# Mutating a nanobody against a DUF2750 domain-containing protein

The binder covers a largely helical surface on a DUF2750 domain-containing protein from Zetaproteobacteria. This patch mixes acidic and polar side chains with exposed aromatic rings and methionines. The binder is a nanobody (VHH) of 121 residues.

Target sequence: MRYAPSETELTCLKGMDAAERLHYFITRSMECEEVWSLSNADGWAVREGDAGASIMVWPYRCLAEAFTMQGEHTDAVSLEHFVYHELNELSMNGIRLEILPDHRPGMVLSASELFQIFDRRMDDEQYFIEG

Starting binder sequence: QVQLVESGGGLVQAGGSLRLSCAASGFTLRITVDHWYRQAPGKEREWVAAIRVNGRNKHYADSVKGRFTISRDNAKNTVYLQMNSLKPEDTAVYYCNVNVFINEDSSVHYWGQGTQVTVSA

This is the structural model for those sequences.
Amino acid sequence: MRYAPSETELTCLKGMDAAERLHYFITRSMECEEVWSLSNADGWAVREGDAGASIMVWPYRCLAEAFTMQGEHTDAVSLEHFVYHELNELSMNGIRLEILPDHRPGMVLSASELFQIFDRRMDDEQYFIEG
Amino acid sequence: QVQLVESGGGLVQAGGSLRLSCAASGFTLRITVDHWYRQAPGKEREWVAAIRVNGRNKHYADSVKGRFTISRDNAKNTVYLQMNSLKPEDTAVYYCNVNVFINEDSSVHYWGQGTQVTVSA
Repeated sequence: MRYAPSETELTCLKGMDAAERLHYFITRSMECEEVWSLSNADGWAVREGDAGASIMVWPYRCLAEAFTMQGEHTDAVSLEHFVYHELNELSMNGIRLEILPDHRPGMVLSASELFQIFDRRMDDEQYFIEG
Repeated sequence: QVQLVESGGGLVQAGGSLRLSCAASGFTLRITVDHWYRQAPGKEREWVAAIRVNGRNKHYADSVKGRFTISRDNAKNTVYLQMNSLKPEDTAVYYCNVNVFINEDSSVHYWGQGTQVTVSA
């Protein structure tokens, strides 16, 4: 199901700090079963910053779309493939994740750290992700 | 030293089956995620499947879902990939990749040497 957040939900999100947005991202991506980011011709759009290379991630297309630069487009991956495929690739390449930036920076995590957050959350909720 | 050794590859006709094994040695497993990857000549490496050490959480690329099954025998420290209904496009070198989590924010990846799978028409 493609989820579009209500105006009330978007307003609540604006009042959240980076740690609250991390929690919100984990919860909503698990509920929607997908993760949004930006792609270009070479794959995920990697940003270089003071802390190194990262990709930005959001639970919804509309939030990702606001960050599109020339040559980029929004793209989604299922939560299953994000957690068990993409995070493994990002970890091997030393690319970190910036979680739910808006006009303010998001929290930046290593791919290993984000995987372990999802992994614990999925175990605690007995989230069923077989095939 | 940590080593991963794949085995079970070979030549098989389309529609056939093979079972790959990845035997790990040189460490006591902690929290891990075991992966199978494959690479055909002239193509980029492709993720195939993943399984957690608990054996329950299994994940597959869309191209193999329903045909391949990943499983784990913790007593033997071995991961398996059962490949059924094989197609010529499954022809590749298959690699084992193990992601071992050291602490909350870091992990180490290990690779096997690969095993060749060839599916003839």

All structures and binding effects described here are computed predictions, and none is a measurement. Residues are numbered sequentially along each chain, not by an antibody scheme. Each variant is made from, and compared with, the best design so far, initially the starting binder.

## D105→A

Where does the D105→A variant stand against the starting design in predicted binding?

Prediction: About level, so the mutation is not kept. In the binder's CDR3, D105 rests against the target's E113, placing two negative charges close together. Alanine removes both the repulsion and the packing, which may offset each other. The backbone hydrogen bond to target S110 survives.

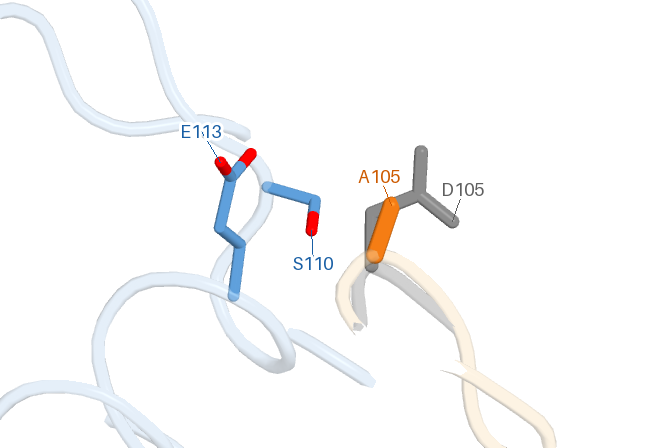
D105→A near target S110 and E113, with the old side chain in gray, the new one in orange and target residues in blue. Dashes in these pictures mark polar contacts in a single prediction; the text follows the consensus of the predictions, so the two can differ.

## F101→L and S106→Y

Is pairing F101→L with S106→Y expected to sacrifice binding strength?

Prediction: Yes, a great deal, and the pair is dropped. The CDR3 residue F101 lies against target S112, F115 and Q116, whereas leucine retains only Q116. Nearby, binder position 106 only grazes S112 as either serine or tyrosine. Binder Y37 gains contact with target M92. The lost aromatic packing is a plausible cause, but this variant cannot separate the two mutations.

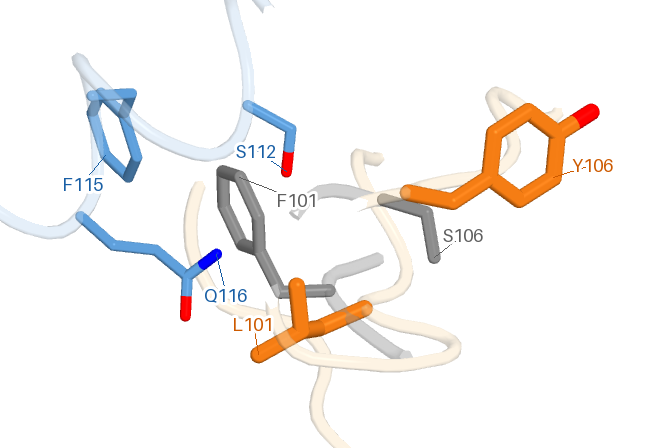
F101→L and S106→Y, shown with target S112, F115 and Q116.

## E104→T

With E104→T, does the modelled binder become less sticky toward the target?

Prediction: No, it is about equally sticky, and E104 stays. This CDR3 position hydrogen-bonds to target Q116 through its backbone, which threonine does too. The glutamate side chain therefore seems to contribute little.

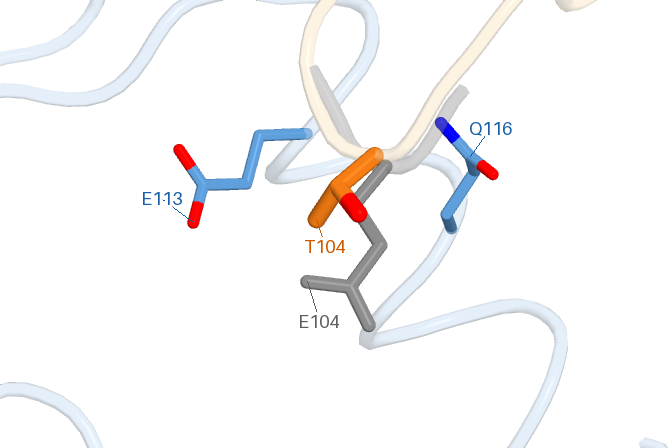
E104→T beside target E113 and Q116.

## K58→I

Is K58→I predicted to weaken or strengthen the binder's grip?

Prediction: It weakens the grip and is set aside. K58, in CDR2, only brushes target E80 and E130, and isoleucine makes no lasting contact. Binder R56 gains a salt bridge to target D123, and binder N57 a hydrogen bond to target Y84, so the contacts do not readily explain the loss. Lysine may offer a loose attraction to this acidic surface.

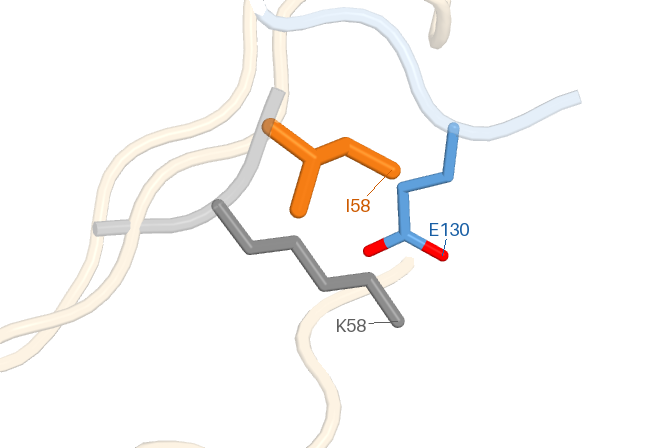
K58→I near target E130.

## F101→I

What is the computed binding outcome of F101→I?

Prediction: Impaired binding, so phenylalanine remains. Isoleucine in this CDR3 position keeps the contact with target Q116 but loses S112 and F115. It is hydrophobic, yet its shorter, branched shape probably cannot cover the surface that a flat ring spans.

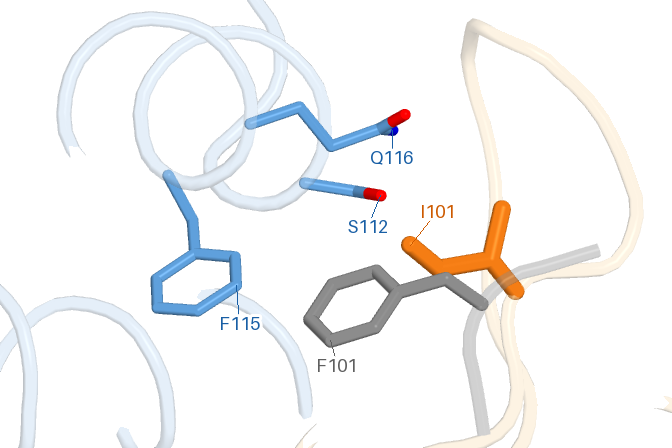
F101→I with target S112, F115 and Q116.

## N99→R

Is the N99→R variant predicted to be a stronger or a weaker binder than the best design so far?

Prediction: A much weaker one, and it is discarded. N99, in CDR3, hydrogen-bonds to target N88. Arginine also makes that bond and adds packing against target F115, so the contacts alone do not account for the result. A long, charged side chain may be hard to accommodate in the middle of the interface.

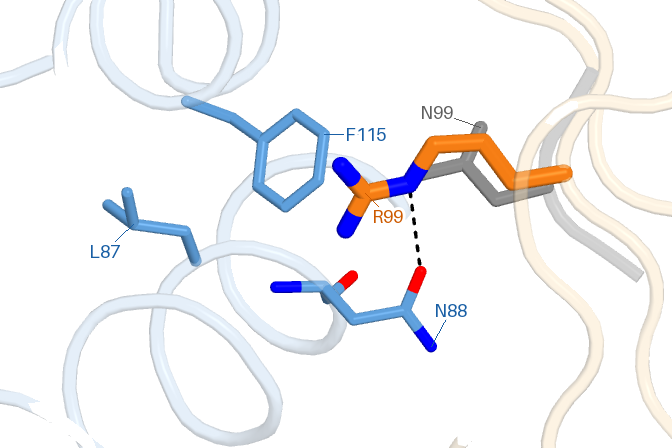
N99→R among target L87, N88 and F115.

## N103→S and H109→Q

Where do N103→S and H109→Q together place the binder in predicted binding?

Prediction: Far behind the best design so far, so neither is kept. Both sit in CDR3. Position 103 loses its backbone hydrogen bond to target Q116 and is left with a glancing contact. Glutamine at 109 preserves histidine's hydrogen bond to target N88 and its packing on M92, but no longer rests on S91. Binder Y37 picks up M92. Either mutation, or both, could be responsible.

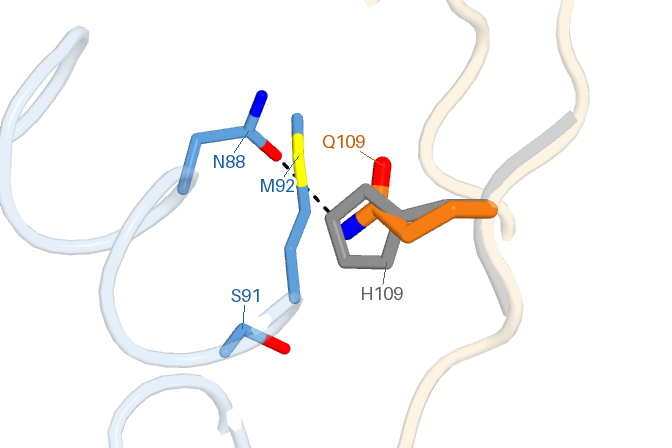
H109→Q with target N88, S91 and M92.

## F101→L

Is F101→L on its own expected to cost binding strength?

Prediction: Yes, and it is not adopted. Like isoleucine, leucine touches target Q116 but gives up S112 and F115. Binder R52 also stops packing on target D119. The loss is smaller than it is alongside S106→Y, which suggests that the tyrosine adds a penalty in that pair.

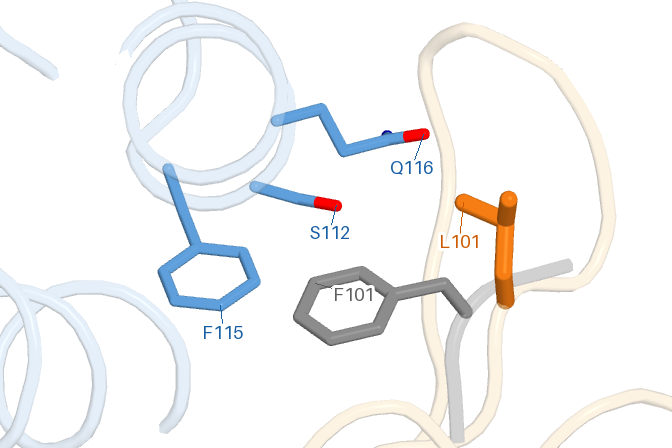
F101→L facing target S112, F115 and Q116.

## N99→Q

Does N99→Q make the modelled binder less sticky?

Prediction: No, it becomes stickier, and this variant is now the best design so far. Asparagine's hydrogen bond to target N88 disappears, and glutamine only lightly touches N88, S91 and S112. These contacts do not explain the gain. Given the arginine result, a neutral amide of intermediate length may simply fit this part of CDR3 best.

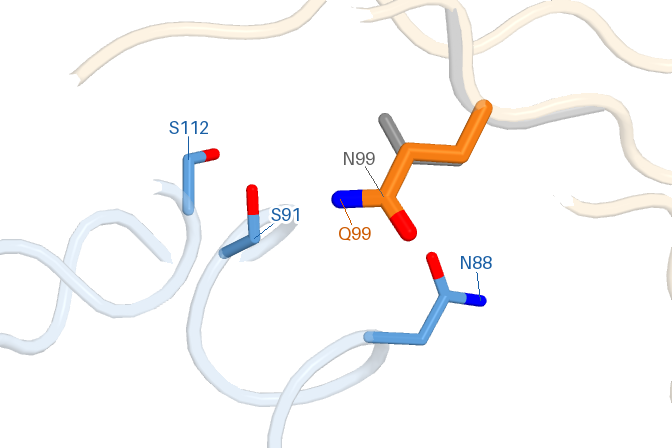
N99→Q near target N88, S91 and S112.

## N97→R

Does N97→R tighten or loosen the predicted grip?

Prediction: It loosens the grip greatly, so N97 stays. At the base of CDR3, this asparagine hydrogen-bonds to target N88. With arginine, no reliable bound arrangement emerges, so its contacts cannot be described. One possibility is that the site has no room for so long a side chain.

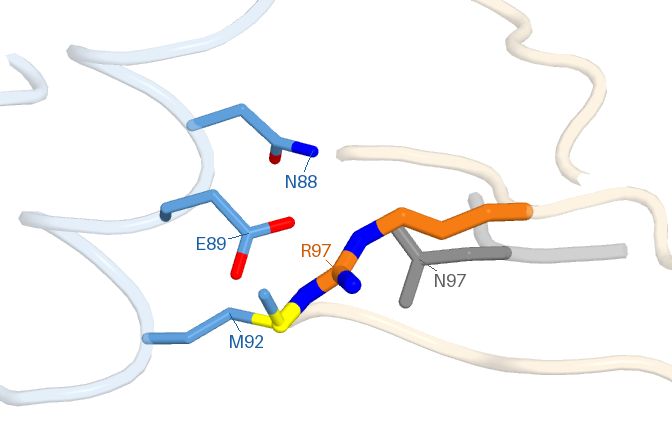
N97→R with target N88, E89 and M92.

## R56→G and D105→A

How does computed binding respond to R56→G combined with D105→A?

Prediction: It improves, and both mutations join N99→Q in the best design so far. R56, in CDR2, only skims target E130, and glycine has no stable contact. A105 keeps the backbone bond to target S110 while shedding the negative charge beside E113.

Elsewhere, binder A50 settles against target Y84, and binder R52 gains packing on M122 and a hydrogen bond to the D119 backbone. Binder H59 loses contact with target F128. Glycine may let CDR2 sit more snugly. D105→A alone makes little difference in the starting design, but R56→G is never tested alone, so the credit belongs to the pair.

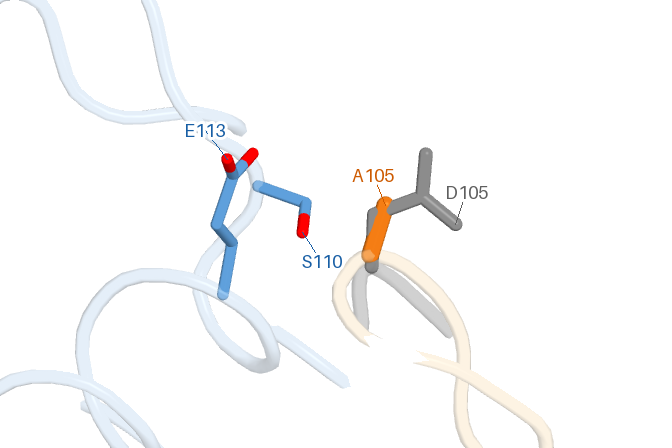
D105→A next to target S110 and E113.

## A105→P

Which better describes the modelled A105→P variant, a stronger binder or a weaker one?

Prediction: A weaker one, so alanine stays. Proline packs on target E113, but the backbone hydrogen bond to S110 is gone, plausibly because proline has no amide hydrogen and restricts the loop. Binder W47 and A50 also lose target Y84, and R52 loses its bond to the D119 backbone. A new contact between binder N57 and target F128 apparently does not compensate.

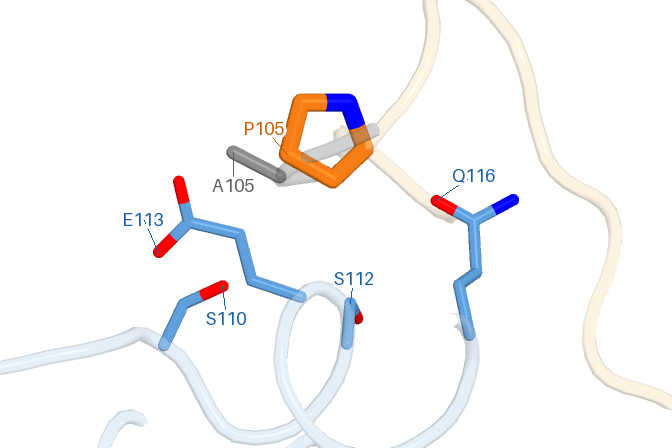
A105→P with target S110, S112, E113 and Q116.

## N97→L and E104→K

Where does predicted binding stand with N97→L and E104→K?

Prediction: Behind the best design so far, and both are dropped. Leucine trades the hydrogen bond to target N88 for packing on M92, while lysine keeps the backbone bond to Q116. Binder H35 loses its bond to the target's Y84 backbone, and R52 loses M122. Since position 104 tolerates threonine, leucine is the likelier cause, though neither mutation is isolated.

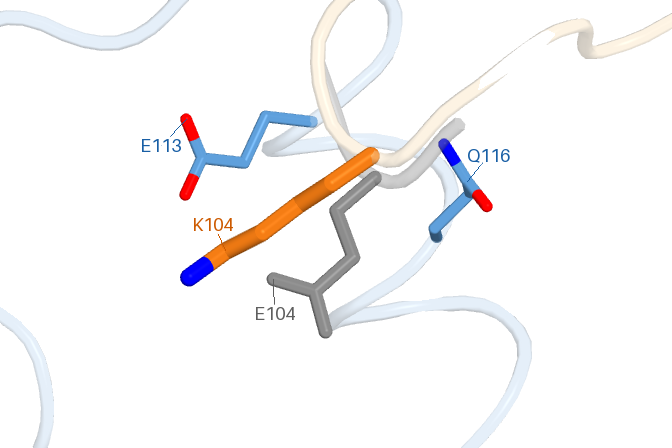
E104→K beside target E113 and Q116.

## F101→L

Is F101→L expected to sacrifice strength in the design carrying Q99, G56 and A105?

Prediction: Yes, and F101 is retained. Here leucine reaches target F115 as well as Q116, but still misses S112. CDR2 shifts too: binder R52 and N57 meet target F128, and R52 hydrogen-bonds to Y84, but the A50 contact with Y84 and the R52 contacts with M122 and the D119 backbone vanish. Touching F115 seems insufficient without the ring's broader coverage.

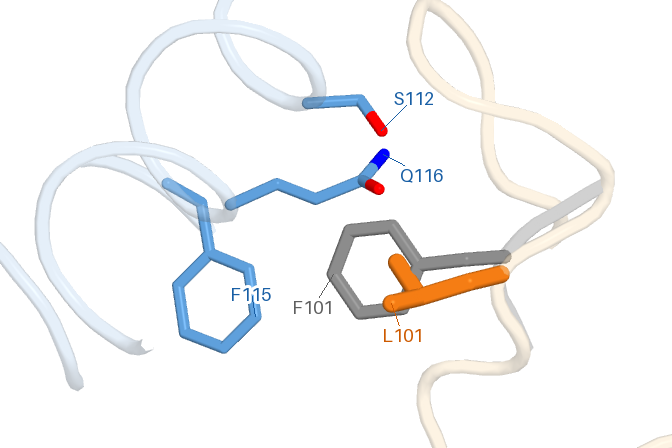
F101→L against target S112, F115 and Q116.

## V33→I and N103→S

With V33→I and N103→S, does the binder become less sticky in the model?

Prediction: Yes, less sticky, and the pair is not carried forward. In CDR1, isoleucine keeps valine's contact with target F115 and adds Y84. Serine at 103 retains the backbone bond to Q116. However, binder H35 loses its bond to the Y84 backbone, and W47 and A50 lose their packing on that residue. The extra bulk at 33 may displace these neighbours, although a role for serine cannot be excluded.

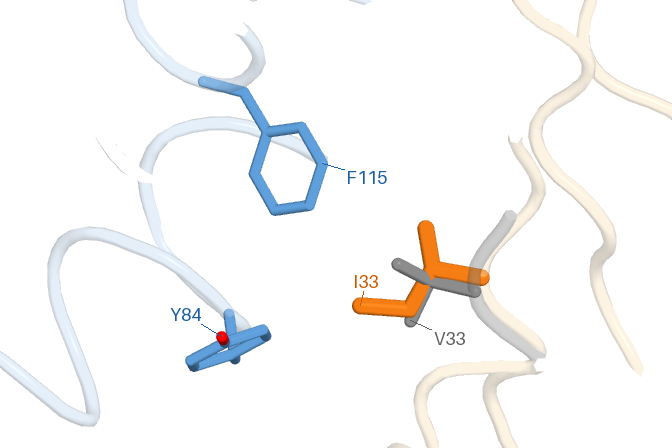
V33→I with target Y84 and F115.

## A50→F

Is A50→F predicted to weaken or strengthen the grip?

Prediction: It weakens the grip sharply and is rejected. A50, in CDR2, lies against target Y84. Phenylalanine touches both Y84 and H85, but binder W47 and H59 lose their packing on Y84, and R52 loses M122. Binder R52 and N57 gain contact with target F128, and R52 hydrogen-bonds to Y84. The large ring probably crowds a site that the surrounding residues already fill.

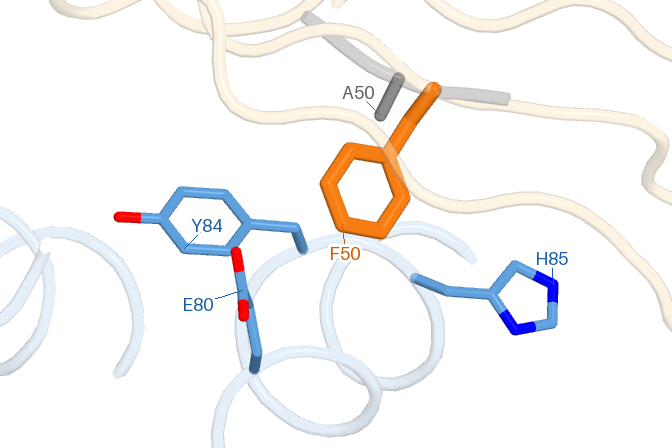
A50→F near target E80, Y84 and H85.

## N97→Y

How would you characterise the computed binding outcome of N97→Y?

Prediction: Severely impaired binding, so asparagine remains. Tyrosine still hydrogen-bonds to target N88 and adds packing on N88 and M92, while binder A105 gains contact with E113. Yet binder H35 and A50 lose their contacts with Y84, and R52 its bond to the D119 backbone. Together with the arginine and leucine variants, this suggests that position 97 needs to be small as well as polar.

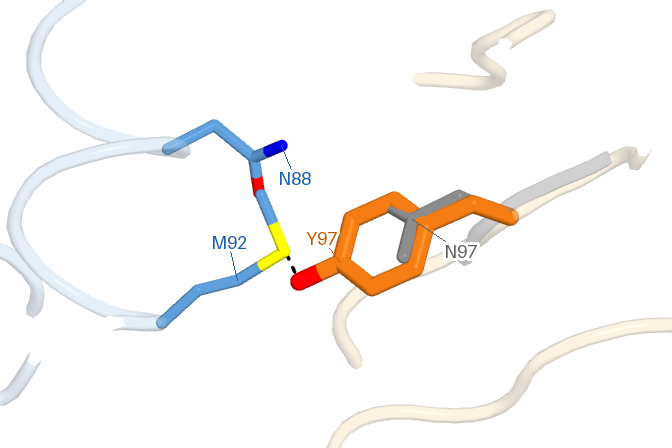
N97→Y with target N88 and M92.

## The final design

The best design overall carries R56→G, N99→Q and D105→A. It is predicted to bind far better than the starting design, and its interface is modelled with confidence.

Final binder sequence: QVQLVESGGGLVQAGGSLRLSCAASGFTLRITVDHWYRQAPGKEREWVAAIRVNGGNKHYADSVKGRFTISRDNAKNTVYLQMNSLKPEDTAVYYCNVQVFINEASSVHYWGQGTQVTVSA

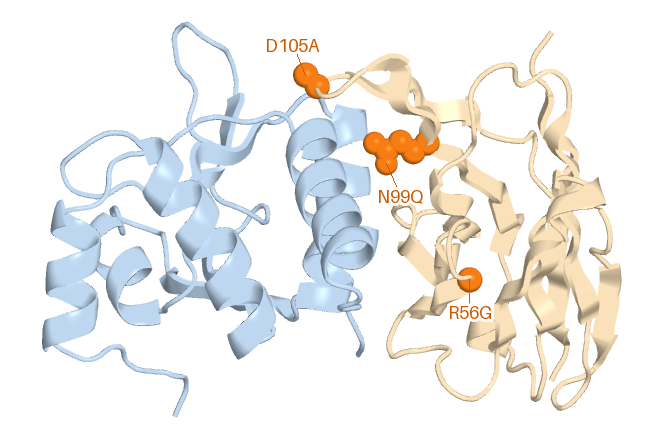
The whole final complex, with the target in pale blue, the binder in pale orange and side chains that differ from the start as orange spheres.

## What this target wants from a binder

The predictions favor a close fit around target Y84 and N88. Binder W47, A50, R52 and H59 pack on Y84, and H35 bonds to its backbone, while Y37, N97 and H109 hydrogen-bond to N88. Position 50 does best small, 97 small and polar, and 99 as a neutral glutamine.

On the neighbouring helix, the predictions favor phenylalanine at binder position 101, spanning target S112, F115 and Q116, with V33 also against F115. The backbone of binder residues 103 to 105 bonds to Q116 and S110. Position 104 accepts glutamate or threonine, and alanine at 105 is favored in combination with glycine at 56.

Binder R45 pairs with target E89, R52 pairs with D119 and D123, and W111 covers M92, although none of these is tested by mutation. Lysine is preferred over isoleucine at 58.

The predictions argue against bulky residues at 50 and 97, arginine at 99, leucine or isoleucine at 101, and proline at 105. A larger side chain that gains contacts of its own often costs its neighbours theirs, especially around Y84.